A 90-residue minibinder against a bacterial protein tyrosine phosphatase

Target sequence: MNVLFVCTLNVARSVAAERMYRGTPGMSVRSAGTSERARRHVSATDVAWADRIVVFEDAHSRYLERTFGADVLARVTDVSVDDEFNARSPDLLAALRDSLVDVLGQPGAASAPD

Starting binder sequence: NNLSEYESVLVIIQKDEEKNTFGIYIALNDNDADVFEGPKKEYDEAMRIFMDFVRRKGVDIVKVDEDTFEMSRKDAEEFKKEIEKIYKAR

Here is the predicted structure of the unmutated complex.
């Protein structure tokens, strides 16, 4: 399963989420940003590669729809994580765990046979 | 020690091979960052400027990755003042 995390500048939320899920069995992860100023700007190749796209605020979903078409939204989940912290913040990591476990499962865990 | 965690920022100095540039990111979060740009050939000089700043000012940094460093917001503001005279804001 290919998961793309998308935030604005690709320096905090999407990077922290990618780092959190890196090495999870059965999952491949990438991160990108919606801004042209982003560390890694989200591309059509990224969107085509992704089975699921995780975003952190409504503006991210609107950018993806505007840029790649409304059909992309079927693969998009907005987990609504606040933009107040850097990628090393324990508060950000806690918020990501709380919001992502129900969507993606435990980071680093193999999928249950059930 | 939750208060110290809110006073730190990330400084990222990274090449962009496609644009033939480098970028300096001083990031509070995903929407609030200062971004500076220069020609890729000046990347080594930019990193040297950063490391010289760290040494001269006695800045406490945490190396997060090859291109990513955590420091206090106050120290990052001082670094910004030095580099905004050298590199274009983006």
């Amino acid at each position: 399963m290919n998961v793309l995390f998308v935030c604005t500048l690709n320096v905090a939320r999407s990077v922290a989420a990618e780092r959190m899920y890196r090495g999870t069995p059965g999952m491949s992860v990438r991160s990108a940003g919606t801004s042209e100023r982003a560390r890694r700007h989200v591309s059509a190749t990224d969107v085509a590669w992704a089975d699921r796209i995780v975003v952190f605020e409504d503006a991210h979903s609107r950018y993806l729809e505007r840029t790649f078409g409304a059909d992309v939204l079927a693969r998009v989940t907005d987990v609504s994580v606040d933009d107040e912290f850097n990628a090393r913040s324990p508060d950000l990591l806690a918020a990501l765990r709380d919001s992502l476990v129900d969507v993606l499962g435990q980071p680093g865990a193999a999928s249950a046979p059930d | 020690n939750n208060l110290s965690e809110y006073e730190s920022v990330l400084v990222i100095i990274q090449k962009d091979e496609e644009k033939n540039t480098f970028g300096i990111y001083i990031a509070l979060n995903d929407n609030d960052a200062d971004v500076f740009e220069g020609p890729k050939k000046e990347y080594d000089e930019a990193m040297r400027i950063f490391m010289d700043f760290v040494r001269r000012k006695g800045v406490d940094i945490v190396k997060v990755d090859e291109d990513t460093f955590e420091m206090s917001r106050k120290d990052a503001e001082e670094f910004k003042k030095e580099i905004e005279k050298i590199y274009k804001a983006r």

The site on the target comprises the phosphate-binding loop from C7 to R13, the stretch from E36 to R39, and the stretch from D83 to P90. The starting binder faces it with several strands and the loop carrying its D30 and N31. Every structure and outcome described here is computed, and none is measured. Each mutant carries two replacements in the binder and is compared with the best design so far.

The mutant with A33G and R90H is predicted to bind more weakly than the starting design. The binder's A33, in the third strand, only grazes target L9 and R37, while its terminal R90 hydrogen bonds with target R37. The mutant has no reliable docked structure, so either a more flexible strand or the altered terminus could be responsible.

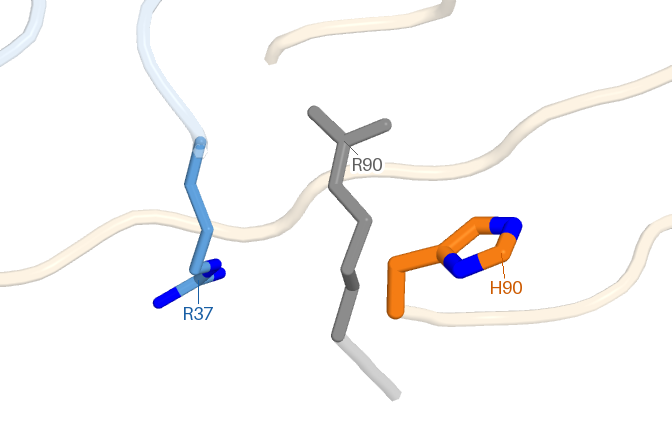
R90H beside target R37, with the old side chain gray, the new one orange and target residues blue. Dashes in these pictures mark polar contacts in a single prediction; the text goes by what most predictions agree on, which may be fewer bonds.

Combining Y25S with D30N is expected to reduce affinity. Y25, in the second strand, rests against target R39. D30 forms a salt bridge with target R13 and hydrogen bonds to the backbone from V11 to R13, much as a phosphate might. Serine removes the ring and asparagine the charge, and the mutant cannot be placed with confidence.

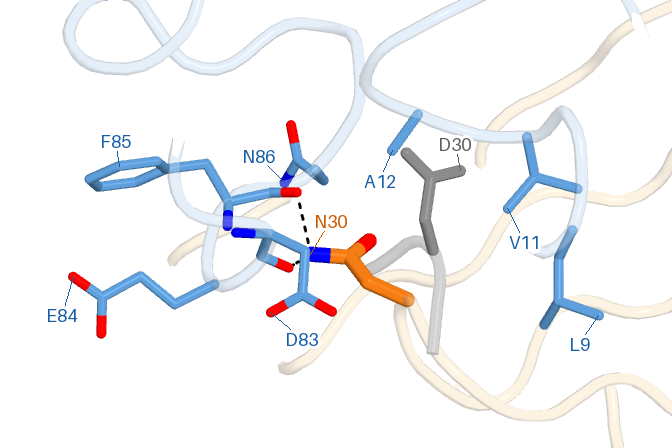
D30N among target L9, V11, A12 and D83 to N86.

With Y25D and E37D, the binder is predicted to bind much more tightly. Y25 gives up its packing against target R39, and the aspartate forms a salt bridge with target R37. In the third strand, the binder's E37 has no steady partner, but D37 pairs with that same arginine. Neighboring carboxylates plausibly suit its positive charge, although the whole binder also shifts and neither replacement can be credited alone. Both are carried forward.

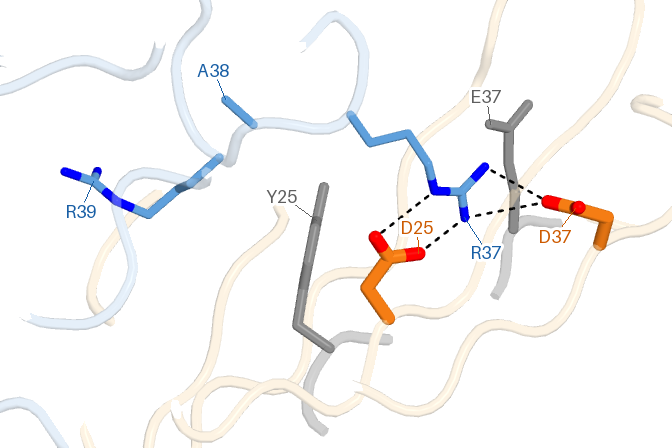
Y25D and E37D near target R37, A38 and R39.

The pair E5M and E70D is computed to be strongly unfavorable. The binder's loop residue E5 has no steady contact at this stage, whereas E70, in the fifth strand, bridges target R19 and R88. Aspartate keeps the charge but is one methylene shorter, so reach may matter. No dependable complex emerges to check this.

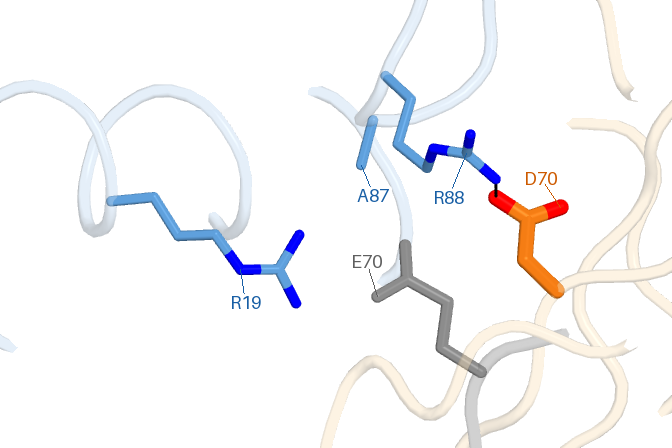
E70D with target R19, A87 and R88.

L10F together with L28K is expected to enhance affinity. In the first strand, L10 packs only against target V11, while phenylalanine also reaches V15, R39 and A87. The larger ring appears to fill space between the valines and neighboring side chains. Lysine at position 28, in the second strand, touches target N86 just as leucine does, making the ring the likelier contributor. This mutant becomes the best design so far.

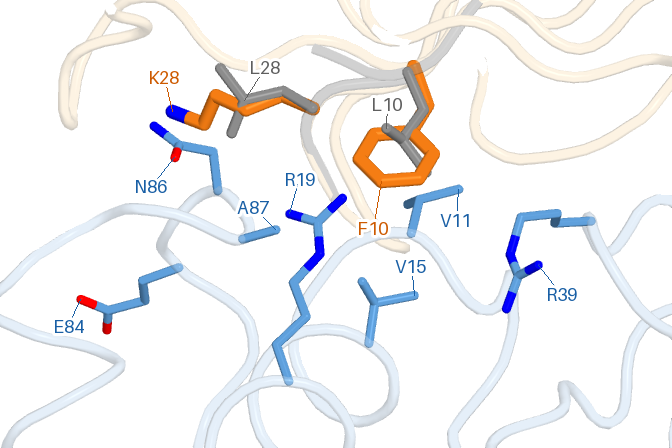
L10F and L28K among target V11, V15, R19, R39, E84, N86 and A87.

A mutant bearing F10L and F36R is predicted to bind much more weakly. Leucine again touches only target V11. The binder's F36, in the third strand, barely reaches target R37, and arginine there finds no steady partner. The lost ring at position 10 probably costs packing, but removing F36 may also disturb the binder's own fold.

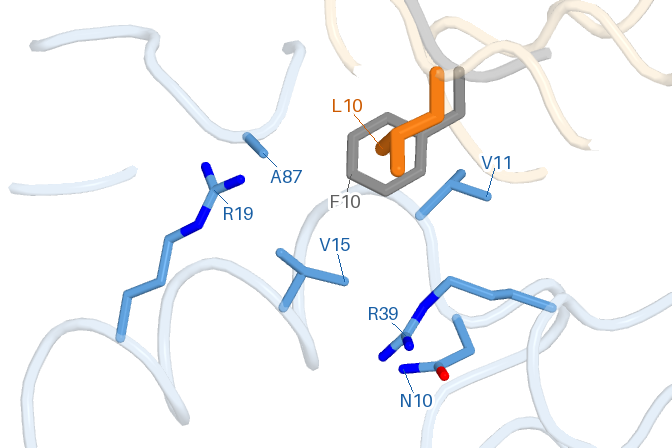
F10L with target N10, V11, V15, R19, R39 and A87.

Introducing F36K and E70N is expected to reduce affinity sharply. Asparagine lacks the charge with which E70 pairs with target R19 and R88, and lysine puts a positive charge in place of a ring lying near target R37. Either could explain why no convincing complex is obtained.

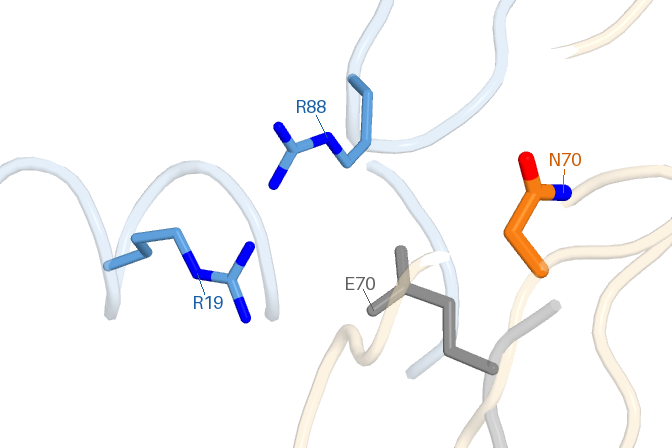
E70N beside target R19 and R88.

The combination of D30E and F36N is computed to be highly unfavorable. In the best design so far, D30 hydrogen bonds with target T8 and the L9 backbone and pairs with R13. The longer glutamate may not fit this confined loop. The mutant's position is uncertain, however, and the loss of the binder's F36 offers a second explanation.

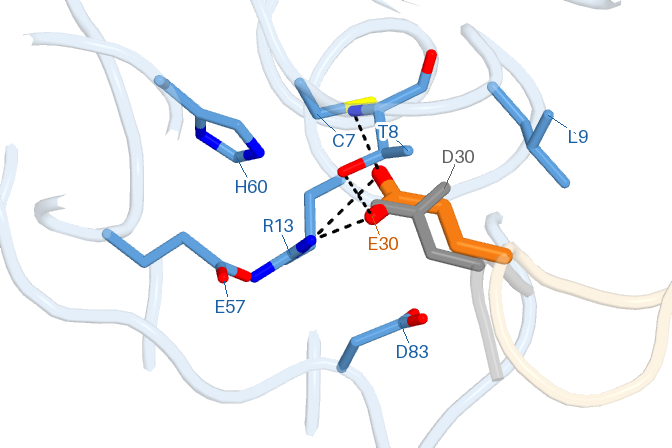
D30E among target C7, T8, L9, R13, E57, H60 and D83.

With K28R and E70D, the design is predicted to bind far more weakly. K28 packs against target N86, whereas arginine only brushes it and nearby residues. D70 keeps the salt bridge to target R88 but loses both the packing there and the bridge to R19. This supports the inference that glutamate's length lets it serve both arginines.

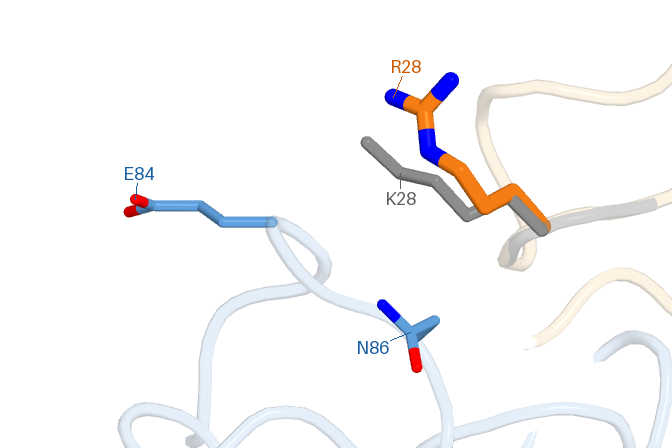
K28R near target E84 and N86.

Q14N paired with I24M is expected to reduce affinity. Q14, in the first strand, hydrogen bonds to the backbone of target R37 and A38. Asparagine has the same amide but apparently cannot reach far enough to keep those bonds. Position 24, in the second strand, hardly touches target R37 with either side chain.

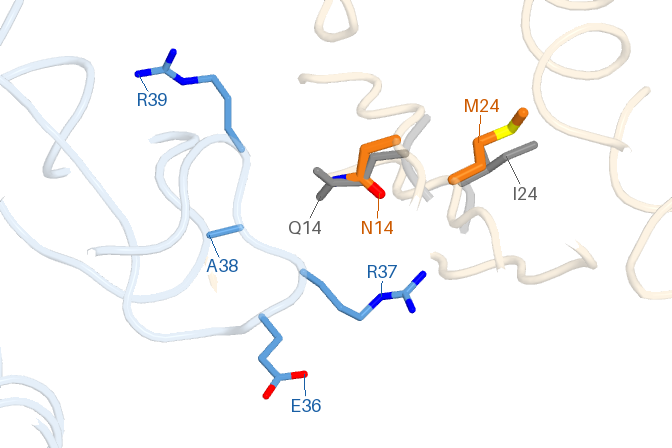
Q14N and I24M beside target E36 to R39.

The replacements Q14L and E70M are computed to be very unfavorable. Leucine's side chain cannot hydrogen bond to the backbone of target R37 and A38, and methionine cannot form salt bridges with target R19 and R88. With both polar groups gone, the mutant has no well-defined placement.

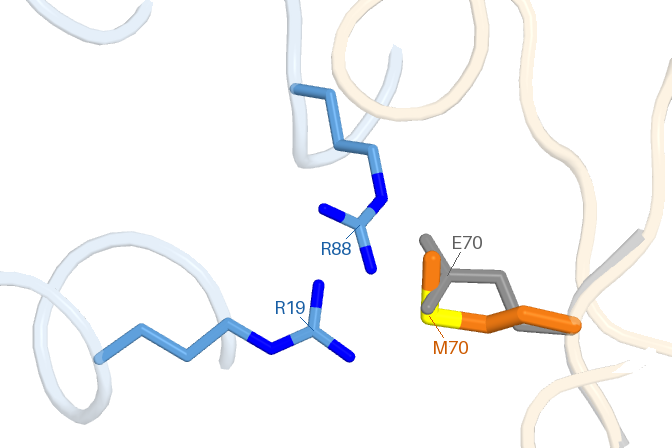
E70M near target R19 and R88, with the mutant laid onto the earlier design's pose.

The mutant carrying N29Y and N31R is predicted to bind much more weakly. These asparagines flank the binder's D30: N29 packs against target D83, and N31 hydrogen bonds to it. Although arginine might seem a good partner for an aspartate, both new side chains are bulky and may crowd the approach to the phosphate-binding loop. There is no trustworthy structure to confirm this.

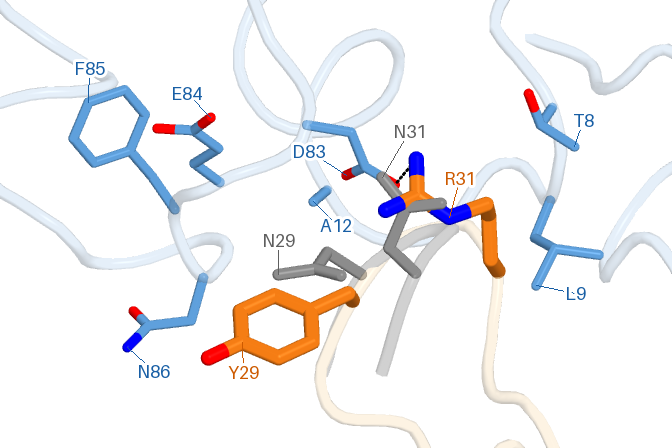
N29Y and N31R among target T8, L9, A12 and D83 to N86.

E7Q with D25S is expected to reduce affinity. The binder's loop position 7 only skims target N86 before and after. Serine at position 25 loses the packing and salt bridge that aspartate makes with target R37. This is the likelier cause, and it suggests that the binder's D37 does not suffice alone.

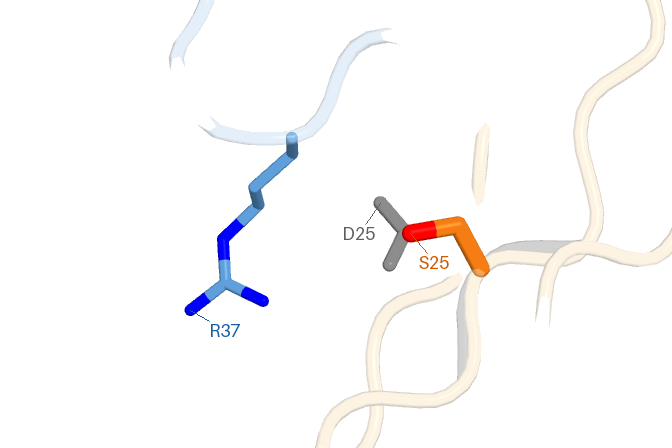
D25S beside target R37.

Making F10M and R90V is computed to be unfavorable. Methionine, like leucine, packs on target V11 but misses V15, R39 and A87. Valine at the binder's terminus removes a positive charge near target R37, and the binder's S8 and K28 gain hydrogen bonds, yet these changes apparently do not compensate for the ring.

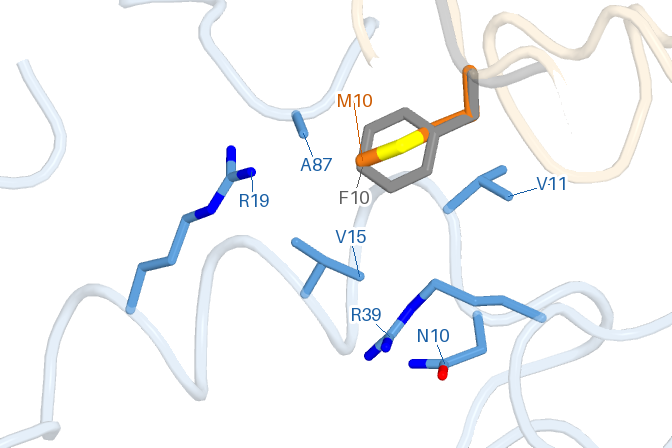
F10M with target N10, V11, V15, R19, R39 and A87.

A27Y combined with V62F is predicted to bind far more weakly. A27, in the second strand, sits against target V11, while V62, in the fourth, barely meets target R88. An aromatic ring may be too large for the space alanine occupies, but the mutant docks too uncertainly to separate the two effects.

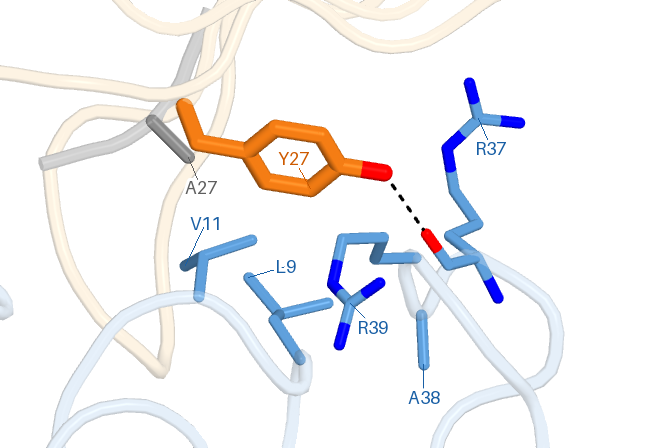
A27Y among target L9, V11 and R37 to R39.

The pair E7D and K19P is expected to reduce affinity. Position 7 remains in only marginal contact with target N86. Proline removes the salt bridge between the binder's K19 and target E36 and may reshape its loop. Nearby, the binder's Q14 also loses its hydrogen bond to target A38.

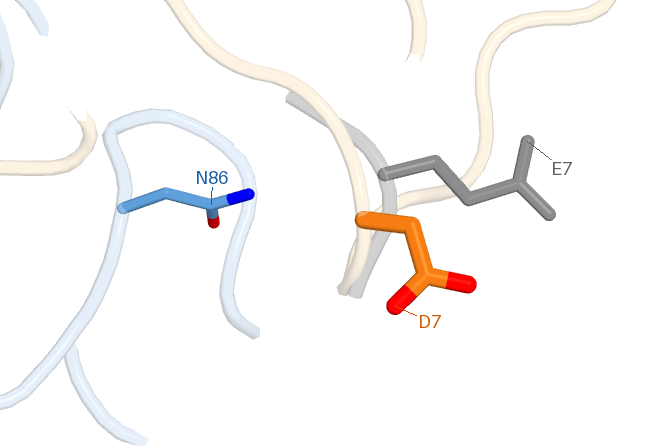
E7D beside target N86.

With E7N and Q14M, the binder is predicted to bind much more weakly. Position 7 again scarcely touches target N86. Methionine at position 14 packs against target R39 instead of hydrogen bonding to the R37 and A38 backbone, suggesting that length without an amide is insufficient.

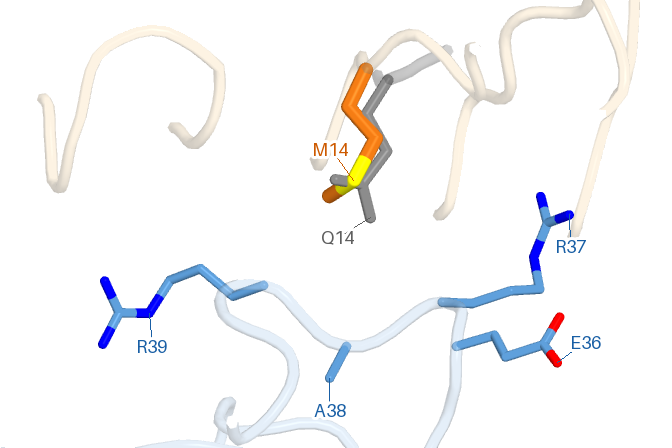
Q14M near target E36 to R39.

N29H together with D30I is computed to be strongly unfavorable. Histidine puts a ring where N29 meets target D83. Isoleucine can supply neither the side-chain hydrogen bonds of D30 nor its salt bridge to target R13. A hydrocarbon seems poorly suited to this anion-binding loop, though the mutant yields no credible complex.

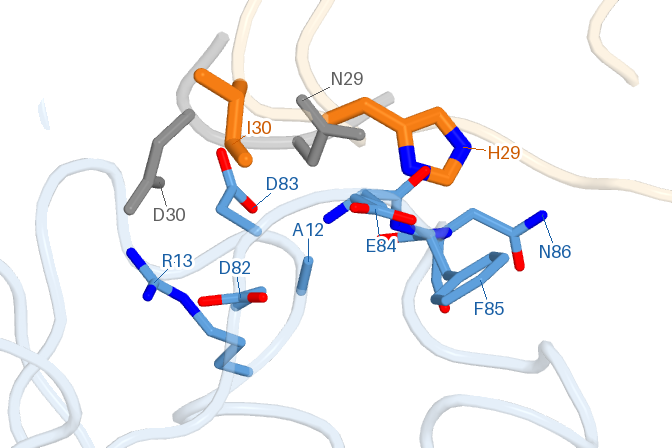
D30I and N29H near target A12, R13 and D82 to N86, with the mutant laid onto the earlier design's pose.

The best design overall carries L10F, Y25D, L28K and E37D. Its interface is modelled with confidence, and it is predicted to bind much more tightly than the starting design.

Final binder sequence: NNLSEYESVFVIIQKDEEKNTFGIDIAKNDNDADVFDGPKKEYDEAMRIFMDFVRRKGVDIVKVDEDTFEMSRKDAEEFKKEIEKIYKAR

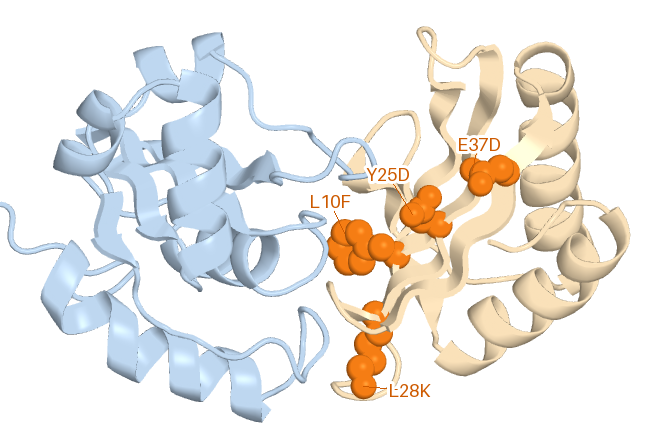
The final complex, with the target pale blue, the binder pale orange and side chains that differ from the start as orange spheres.

Against this arginine-rich site, the predictions favor carboxylates of the appropriate length: aspartate at binder position 30 for target R13 and its loop, aspartates at 25 and 37 for target R37, and glutamate at 70 to span target R19 and R88. They also favor phenylalanine at binder position 10 against target V11, V15, R39 and A87, glutamine at 14 for the backbone of target R37 and A38, and lysine at 19 opposite target E36.

The changes to avoid, on these predictions, are neutralizing or resizing those acids, removing the ring at position 10 or the amide at 14, and adding bulk at binder positions 27, 29 and 31. The binder's F36 also seems worth keeping despite its slight contact with the target. Because the replacements come in pairs, each single-position preference remains an inference.